Q: What is the target, and where does the binder meet it?

A: It is a MADF domain-containing protein from Obtectomera, possibly just one domain of it. The site is mostly helical, mixing aromatic and aliphatic side chains with charged ones. A 93-residue minibinder lies against it, chiefly through its first and fourth helices.

Q: The target's sequence is: MSISWSNEETFKFIDLYQSEPAIWDPNNALHKDKNKVNDAWNRIADSLQIPVSELKKKETLMSAFRMHLKKTRFDPIWYGRRRNL

The starting binder is: SLFDLILQYILEIIEDAEEILDPEVMKNFAELFFKADDDYEKLEEALKELIEYLKEQVEEFKKAGDKEKAKEAKKVLKLIEKILKIVEKEIAQ

Structure prediction before any mutation:
Amino acid sequence: MSISWSNEETFKFIDLYQSEPAIWDPNNALHKDKNKVNDAWNRIADSLQIPVSELKKKETLMSAFRMHLKKTRFDPIWYGRRRNL
Amino acid sequence: SLFDLILQYILEIIEDAEEILDPEVMKNFAELFFKADDDYEKLEEALKELIEYLKEQVEEFKKAGDKEKAKEAKKVLKLIEKILKIVEKEIAQ
């Protein structure tokens, strides 16, 4: 965990992110439209007063751990062990 | 993905809650959430179970006179309830 946001900031980000399926839903009609995806990121950034670059870093950090486990067919208790490594 | 963001945040909350709640119980919930595996309905069920456990813990801390732990457990409860609403909104979509 290299970036520490408050619980309020994290919740607001998740809530706004949910409202912008163009960013994360491959079935969304706008998902492959780079301009529309950028517009969605800018809306989130404007609402939170946090730059898009920082939002994208947060998304990456929150996703990286689980993405790795899914690729390796996971160890379901790995999250409890992360402090060891 | 939206699921990944929600899951990671739940796991962070649970890890922090181990400071005030039974760490083995919290680890069991963490495993339950991780095993949901992109299934929002399973995630919803796990969140509801955790909410019931947290409500019991808040009352137990109040009965024991531990006002600080009751306050902290209630903060965790409120966070999990907010996450449940996000999950239920996604299921309704």

How are variants judged?

A: Each is built on the incumbent, the best design so far, and compared with it. All structures and outcomes are computed predictions, not laboratory measurements.

Q: What does Ile86Met do in the binder's fourth helix?

A: It is predicted to be helpful and joins the incumbent. Methionine keeps isoleucine's packing against the target's Phe11, Ile14 and Asp15 and its backbone hydrogen bond to Gln18. It also packs against Gln18, perhaps because an unbranched chain reaches further. The binder's Glu90 gains a hydrogen bond to that glutamine, though the binder loses some contact with the target's Asn7.

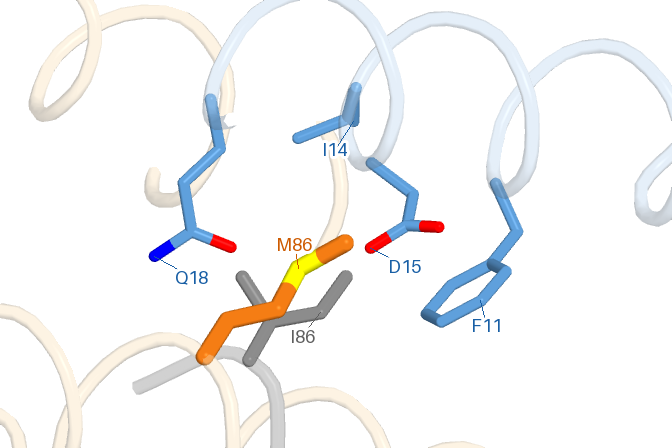
Ile86Met beside the target's Phe11, Ile14, Asp15 and Gln18, with the old side chain gray, the new one orange and target residues blue. Each close-up shows one of several predicted models, with close polar atoms joined by dashes; the text counts only contacts that most of the models share.

Q: And Glu90Tyr, one turn along?

A: The prediction is harmful, so glutamate stays. Tyrosine rests against the target's Trp24 but gives up the hydrogen bond to Gln18. That polar link seems worth more than the aromatic contact, even with a new salt bridge from the binder's Lys89 to the target's Asp15.

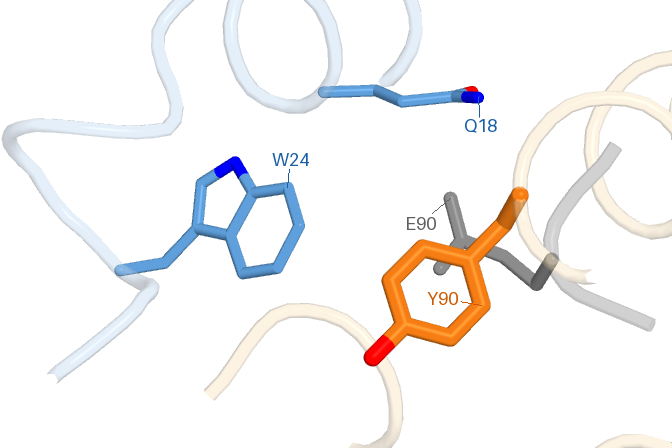
Glu90Tyr with the target's Gln18 and Trp24.

Q: What about Phe3Glu in the first helix?

A: It is predicted to be harmless, with no gain, and is not kept. Phenylalanine packs against the target's Arg66, whereas glutamate only grazes it and forms no salt bridge despite its opposite charge. Small gains and losses elsewhere may cancel out.

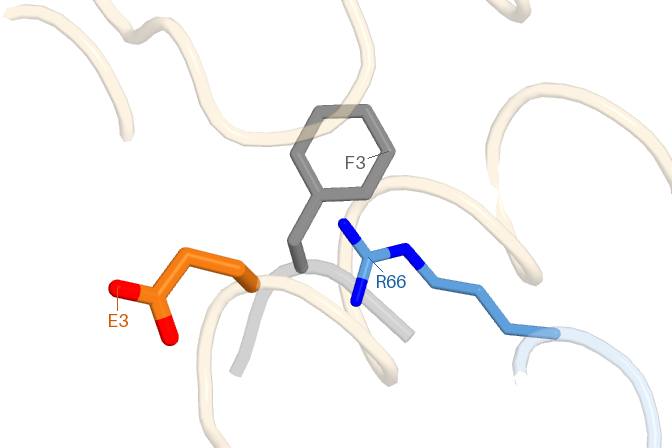
Phe3Glu near the target's Arg66.

Q: How does Lys27Trp fare in the second helix?

A: This mutation is predicted to be harmful and is dropped. Lysine has no stable contact with the target, and tryptophan just brushes the target's Tyr79. The contacts do not explain the loss, though a large, poorly buried ring may be a liability.

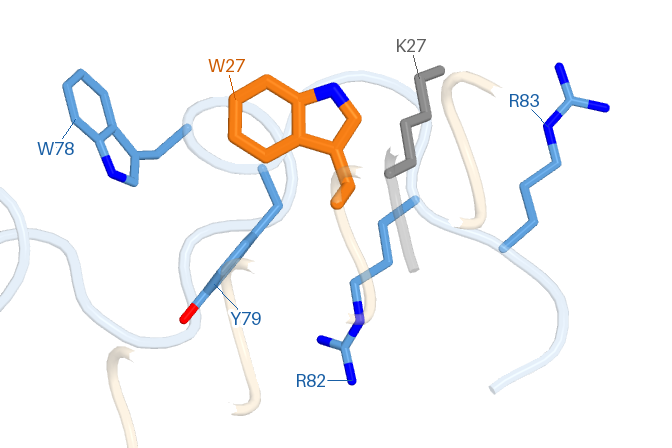
Lys27Trp with the target's Trp78, Tyr79, Arg82 and Arg83.

Q: What comes of Glu12Gln in the first helix?

A: Predicted to be helpful, it is carried forward. It removes a negative charge, but neither side chain touches the target consistently, so the cause is unclear. Elsewhere, the binder's Glu31 and Leu79 pick up packing against the target's Phe74 and Asn7, respectively.

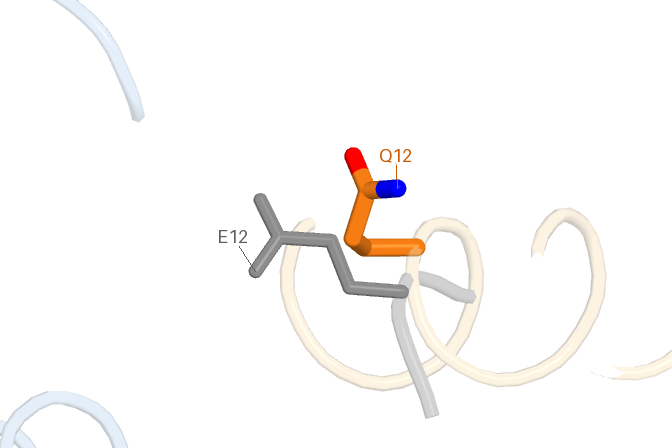
Glu12Gln, with no target residue near enough to be drawn.

Q: What about Asp4Met with Leu11Asp, also in that helix?

A: The pair is predicted to be very harmful and is discarded. Methionine still lies against the target's Arg66 but loses aspartate's salt bridge to it and the contact with Ser63. The new Asp11 pairs with the target's Arg73, yet puts a charge against Phe65, where leucine offers a nonpolar surface. Either change could account for the damage.

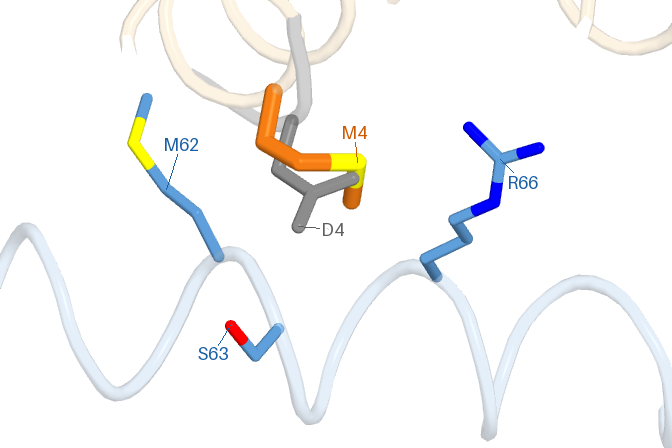
Asp4Met with the target's Met62, Ser63 and Arg66.

Q: And Leu2Met, near the binder's N-terminus?

A: It comes out harmful in the prediction, and leucine remains. Both residues pack against the target's Tyr17, Gln18 and Trp24, so the contacts give no clear reason. Leucine's more compact, branched shape may fit these rings better.

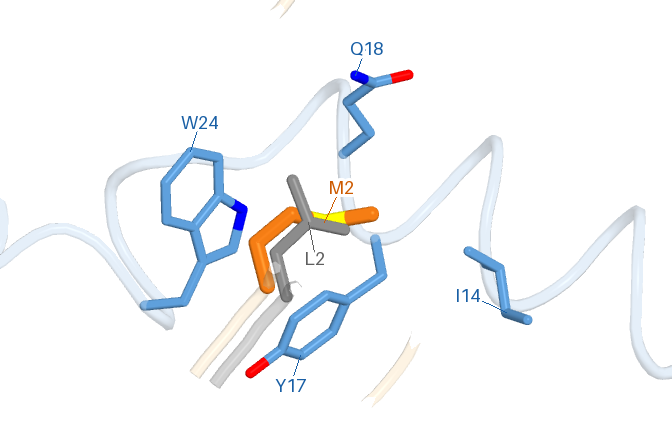
Leu2Met among the target's Ile14, Tyr17, Gln18 and Trp24.

Q: What do Glu31Lys and Leu32Tyr do together in the second helix?

A: They are predicted to be harmless but no help, leaving the incumbent unchanged. Lysine packs against the target's Phe74 just as glutamate does, which suggests that the side chain's carbon stem matters more than its charge. Position 32 has no lasting target contact either way.

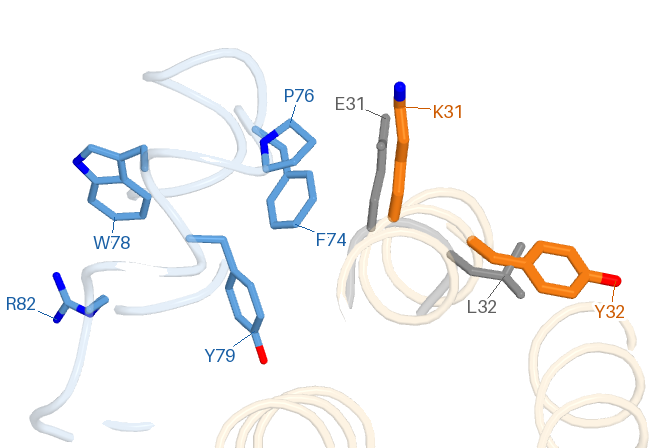
Glu31Lys and Leu32Tyr with the target's Phe74, Pro76, Trp78 and Tyr79.

Q: How about Phe3Tyr with Gln8Phe?

A: The combination is predicted to be helpful, and both mutations enter the incumbent. Tyrosine preserves the packing on the target's Arg66. Phenylalanine inherits glutamine's contacts with the target's Met62 and Phe65, nonpolar partners that plausibly prefer a ring to an amide. Neither mutation is tested alone, so the credit is shared.

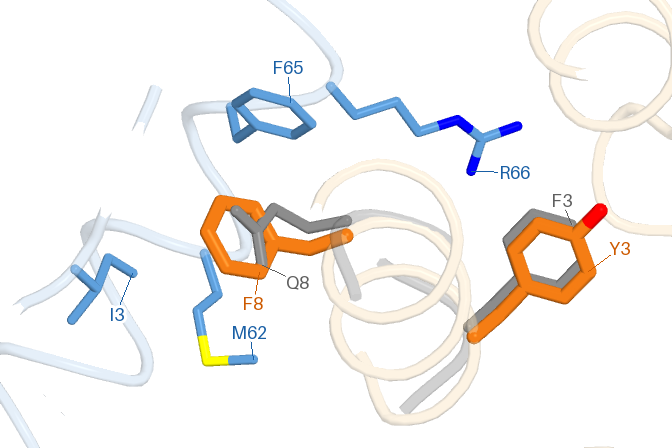
Gln8Phe and Phe3Tyr with the target's Met62, Phe65 and Arg66.

Q: What happens with Tyr9Phe, next door?

A: The prediction is helpful, and phenylalanine is kept. Removing the hydroxyl costs a hydrogen bond to the backbone of the target's Asn7, but the ring now packs against that residue as well as Thr10, Phe11 and Ile14. The binder's Leu79 also reaches the target's Phe11. This patch appears to value nonpolar fit above that bond.

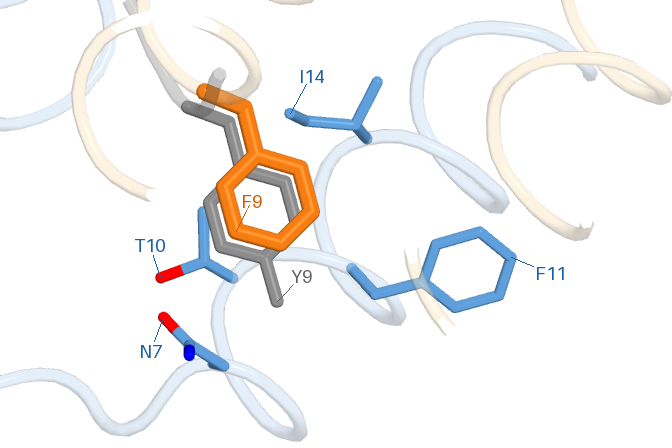
Tyr9Phe against the target's Asn7, Thr10, Phe11 and Ile14.

Q: And Lys82Phe in the fourth helix?

A: It is predicted to be harmful, so lysine stays. Both side chains pack against the target's Phe11, but the binder's Leu79 loses its contact with that ring, possibly through crowding. New hydrogen bonds from the binder's Gln12 to the target's Asn7 and Thr10 do not make up the difference.

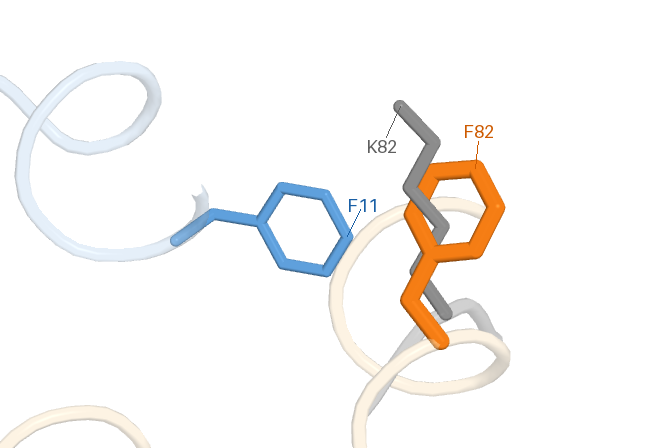
Lys82Phe beside the target's Phe11.

Q: What about Asp4Ile with Asp16Trp?

A: This variant is predicted to be harmful and is set aside. Isoleucine packs against the target's Ser63, Phe65 and Arg66 but cannot form the salt bridge, and the binder's Tyr3 and Leu7 lose contact with Arg66. Position 16 only skims the target's Asn7 in either form. Disruption around the arginine is a likely cause, though the tryptophan may contribute.

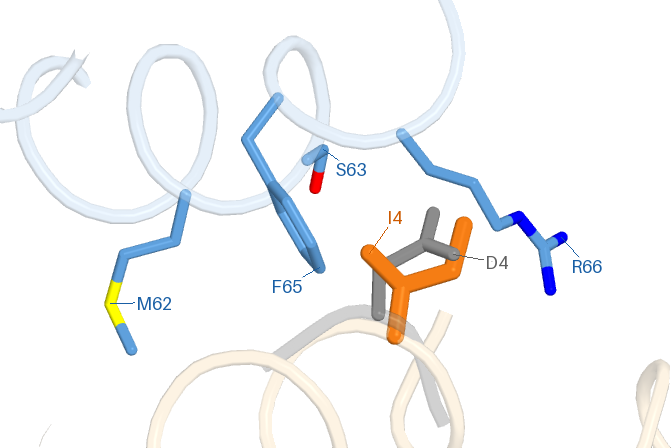
Asp4Ile with the target's Met62, Ser63, Phe65 and Arg66.

Q: How do Leu11Phe and Leu79Tyr fare, in the first and fourth helices?

A: Together they are predicted to be helpful, and both are adopted. Leucine 11 packs only on the target's Phe65, with a backbone hydrogen bond to Arg82; phenylalanine packs on both and on the target's Phe74 and Tyr79, a fitting aromatic neighborhood. The binder's new Tyr79 trades packing on the target's Phe11 for packing and hydrogen bonds with Glu8, while staying against Asn7. The binder's Gln12 also hydrogen-bonds to the target's Asn7, Thr10 and Trp5 backbone. The two mutations' contributions cannot be separated.

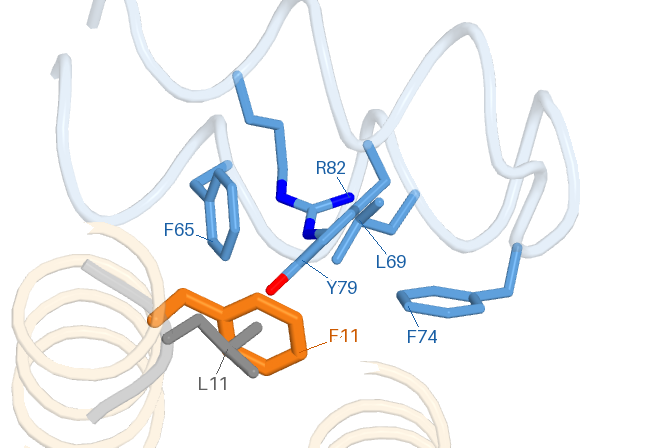
Leu11Phe among the target's Phe65, Leu69, Phe74, Tyr79 and Arg82.

Q: What does Asp4Thr do?

A: The prediction is harmless, without improvement, so aspartate stays. Threonine keeps the contact with the target's Ser63 and replaces the salt bridge to Arg66 with a hydrogen bond. Set beside the methionine and isoleucine variants, each of which carries a second mutation, this suggests that a polar link to Arg66 matters more than a full charge.

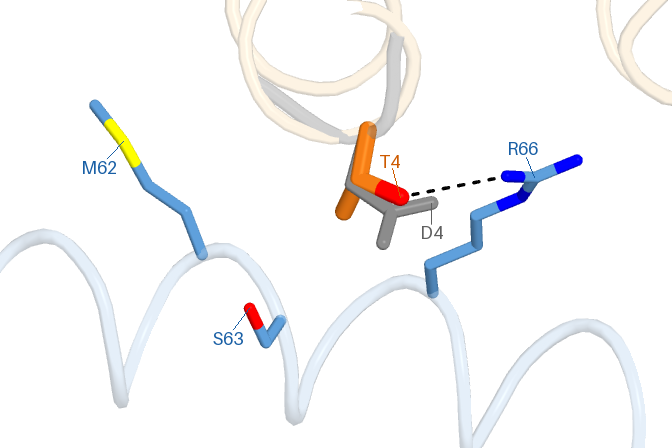
Asp4Thr with the target's Met62, Ser63 and Arg66.

Q: And Phe9Glu with Met86Ala?

A: They are predicted to be harmful and are not retained. Glutamate stays against the target's Asn7, Thr10 and Ile14 but loses Phe11. Alanine keeps only the backbone hydrogen bond to Gln18, shedding all of methionine's packing. Both mutations uncover the patch around the target's Phe11 and Ile14, which probably explains the loss.

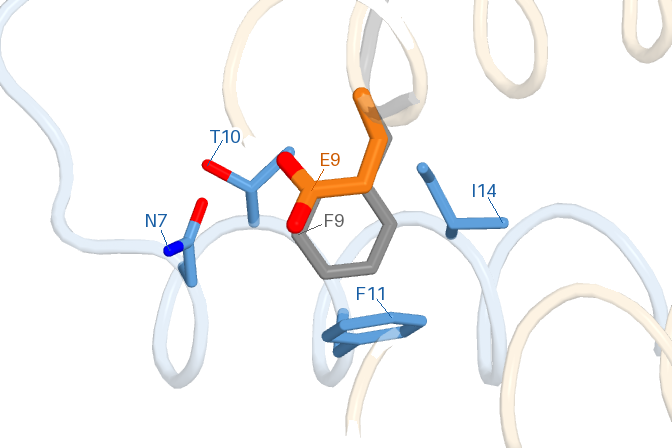
Phe9Glu with the target's Asn7, Thr10, Phe11 and Ile14.

Q: What about Lys27Ser?

A: It is predicted to be harmless, and the incumbent stands. Lysine here grazes the target's Pro76, and serine grazes Arg73. This peripheral position seems to contribute little, accepting a small polar residue though not tryptophan.

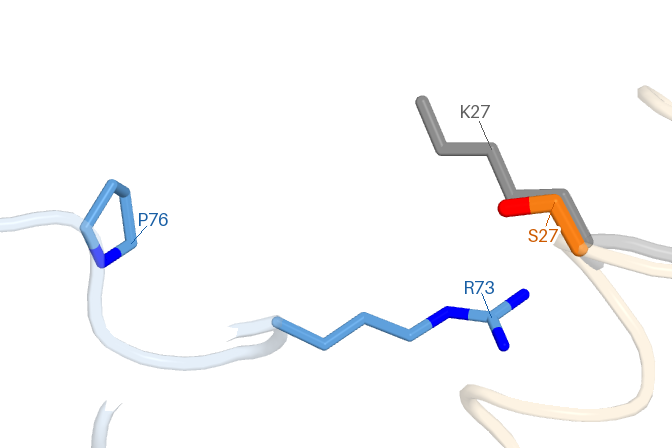
Lys27Ser near the target's Arg73 and Pro76.

Q: What comes of Leu5Asn with Ile6Pro in the first helix?

A: The pair is predicted to be severely harmful and is rejected. No reliable binding pose emerges, so new contacts cannot be described. In the incumbent, Leu5 nestles among the target's Phe13, Ile14, Tyr17 and Met62, while Ile6 hardly reaches Ile14. Asparagine suits such a greasy pocket poorly and proline tends to break helices; either or both may be responsible.

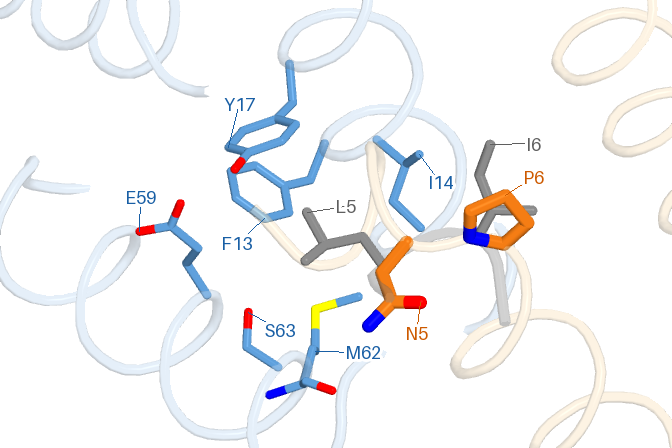
Leu5Asn and Ile6Pro laid onto the earlier design's pose, with the target's Phe13, Ile14, Tyr17 and Met62.

Q: How does Phe34Glu fare in the second helix?

A: Harmless is the prediction, with no gain to carry forward. The ring's packing on the target's Leu69, Lys70 and Phe74 gives way to glutamate lying against Arg73, and the binder's Asp37 gains a salt bridge to the target's Arg66. Either that compensates, or the ring contributes little.

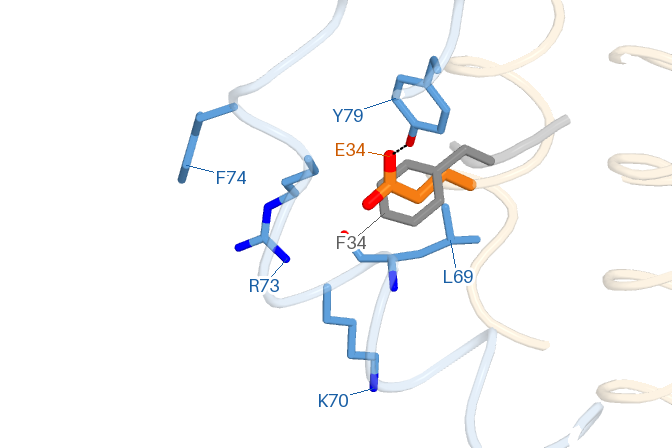
Phe34Glu with the target's Leu69, Lys70, Arg73 and Phe74.

Q: And Leu5Phe with Glu15Val?

A: This variant is predicted to be harmful, so neither mutation is kept. Phenylalanine retains leucine's partners and adds the target's Glu59, but the binder's Leu2 and Asp4 lose the target's Tyr17 and Ser63, respectively, perhaps because the ring is too bulky. Valine scarcely reaches the target's Arg82, whereas glutamate packs on Arg82 and Arg83 and hydrogen-bonds to the latter's backbone. Both changes may cost something.

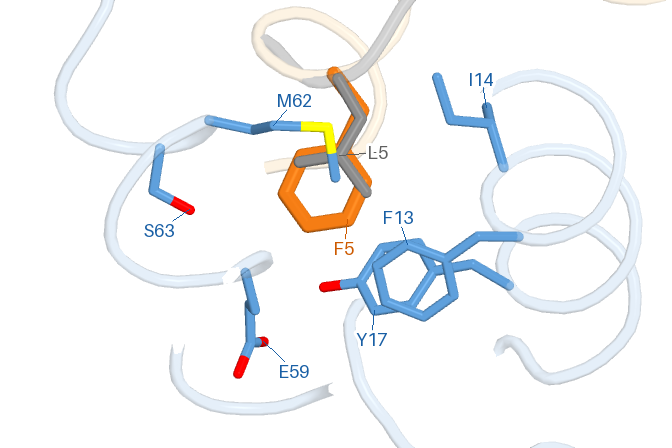
Leu5Phe with the target's Phe13, Ile14, Tyr17, Glu59 and Met62.

Q: Which design is best overall?

A: The one carrying Phe3Tyr, Gln8Phe, Tyr9Phe, Leu11Phe, Glu12Gln, Leu79Tyr and Ile86Met. It is predicted to be far better than the start, with a confidently modelled interface. Its sequence is: SLYDLILFFIFQIIEDAEEILDPEVMKNFAELFFKADDDYEKLEEALKELIEYLKEQVEEFKKAGDKEKAKEAKKVLKYIEKILKMVEKEIAQ

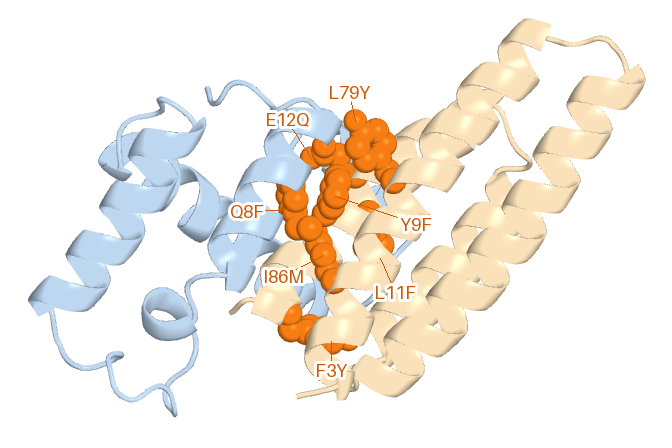
The whole final complex, with the target pale blue, the binder pale orange and side chains that differ from the start shown as orange spheres.

Q: What does this target want from a binder?

A: The predictions favor an intact first helix with a nonpolar face. On the binder, that means leucine at 2 against the target's Tyr17 and Trp24, leucine at 5 in the pocket by Phe13 and Met62, and phenylalanines at 8 and 11 around Phe65. The binder's Phe9 and Met86 cover the target's Phe11 and Ile14.

Around that core, they favor polar links: aspartate or threonine at 4 for the target's Arg66, glutamine at 12 for Asn7 and Thr10, glutamate at 15 near Arg83, tyrosine at 79 for Glu8 and glutamate at 90 for Gln18. The evidence for positions 5, 8, 11, 15 and 79 comes only from paired mutations. Binder positions 3, 31, 32 and 34 appear tolerant.

The predictions argue against proline in the first helix, polar or undersized residues on the nonpolar patches, purely nonpolar residues at 4, and bulky rings at 27, 82 or 90.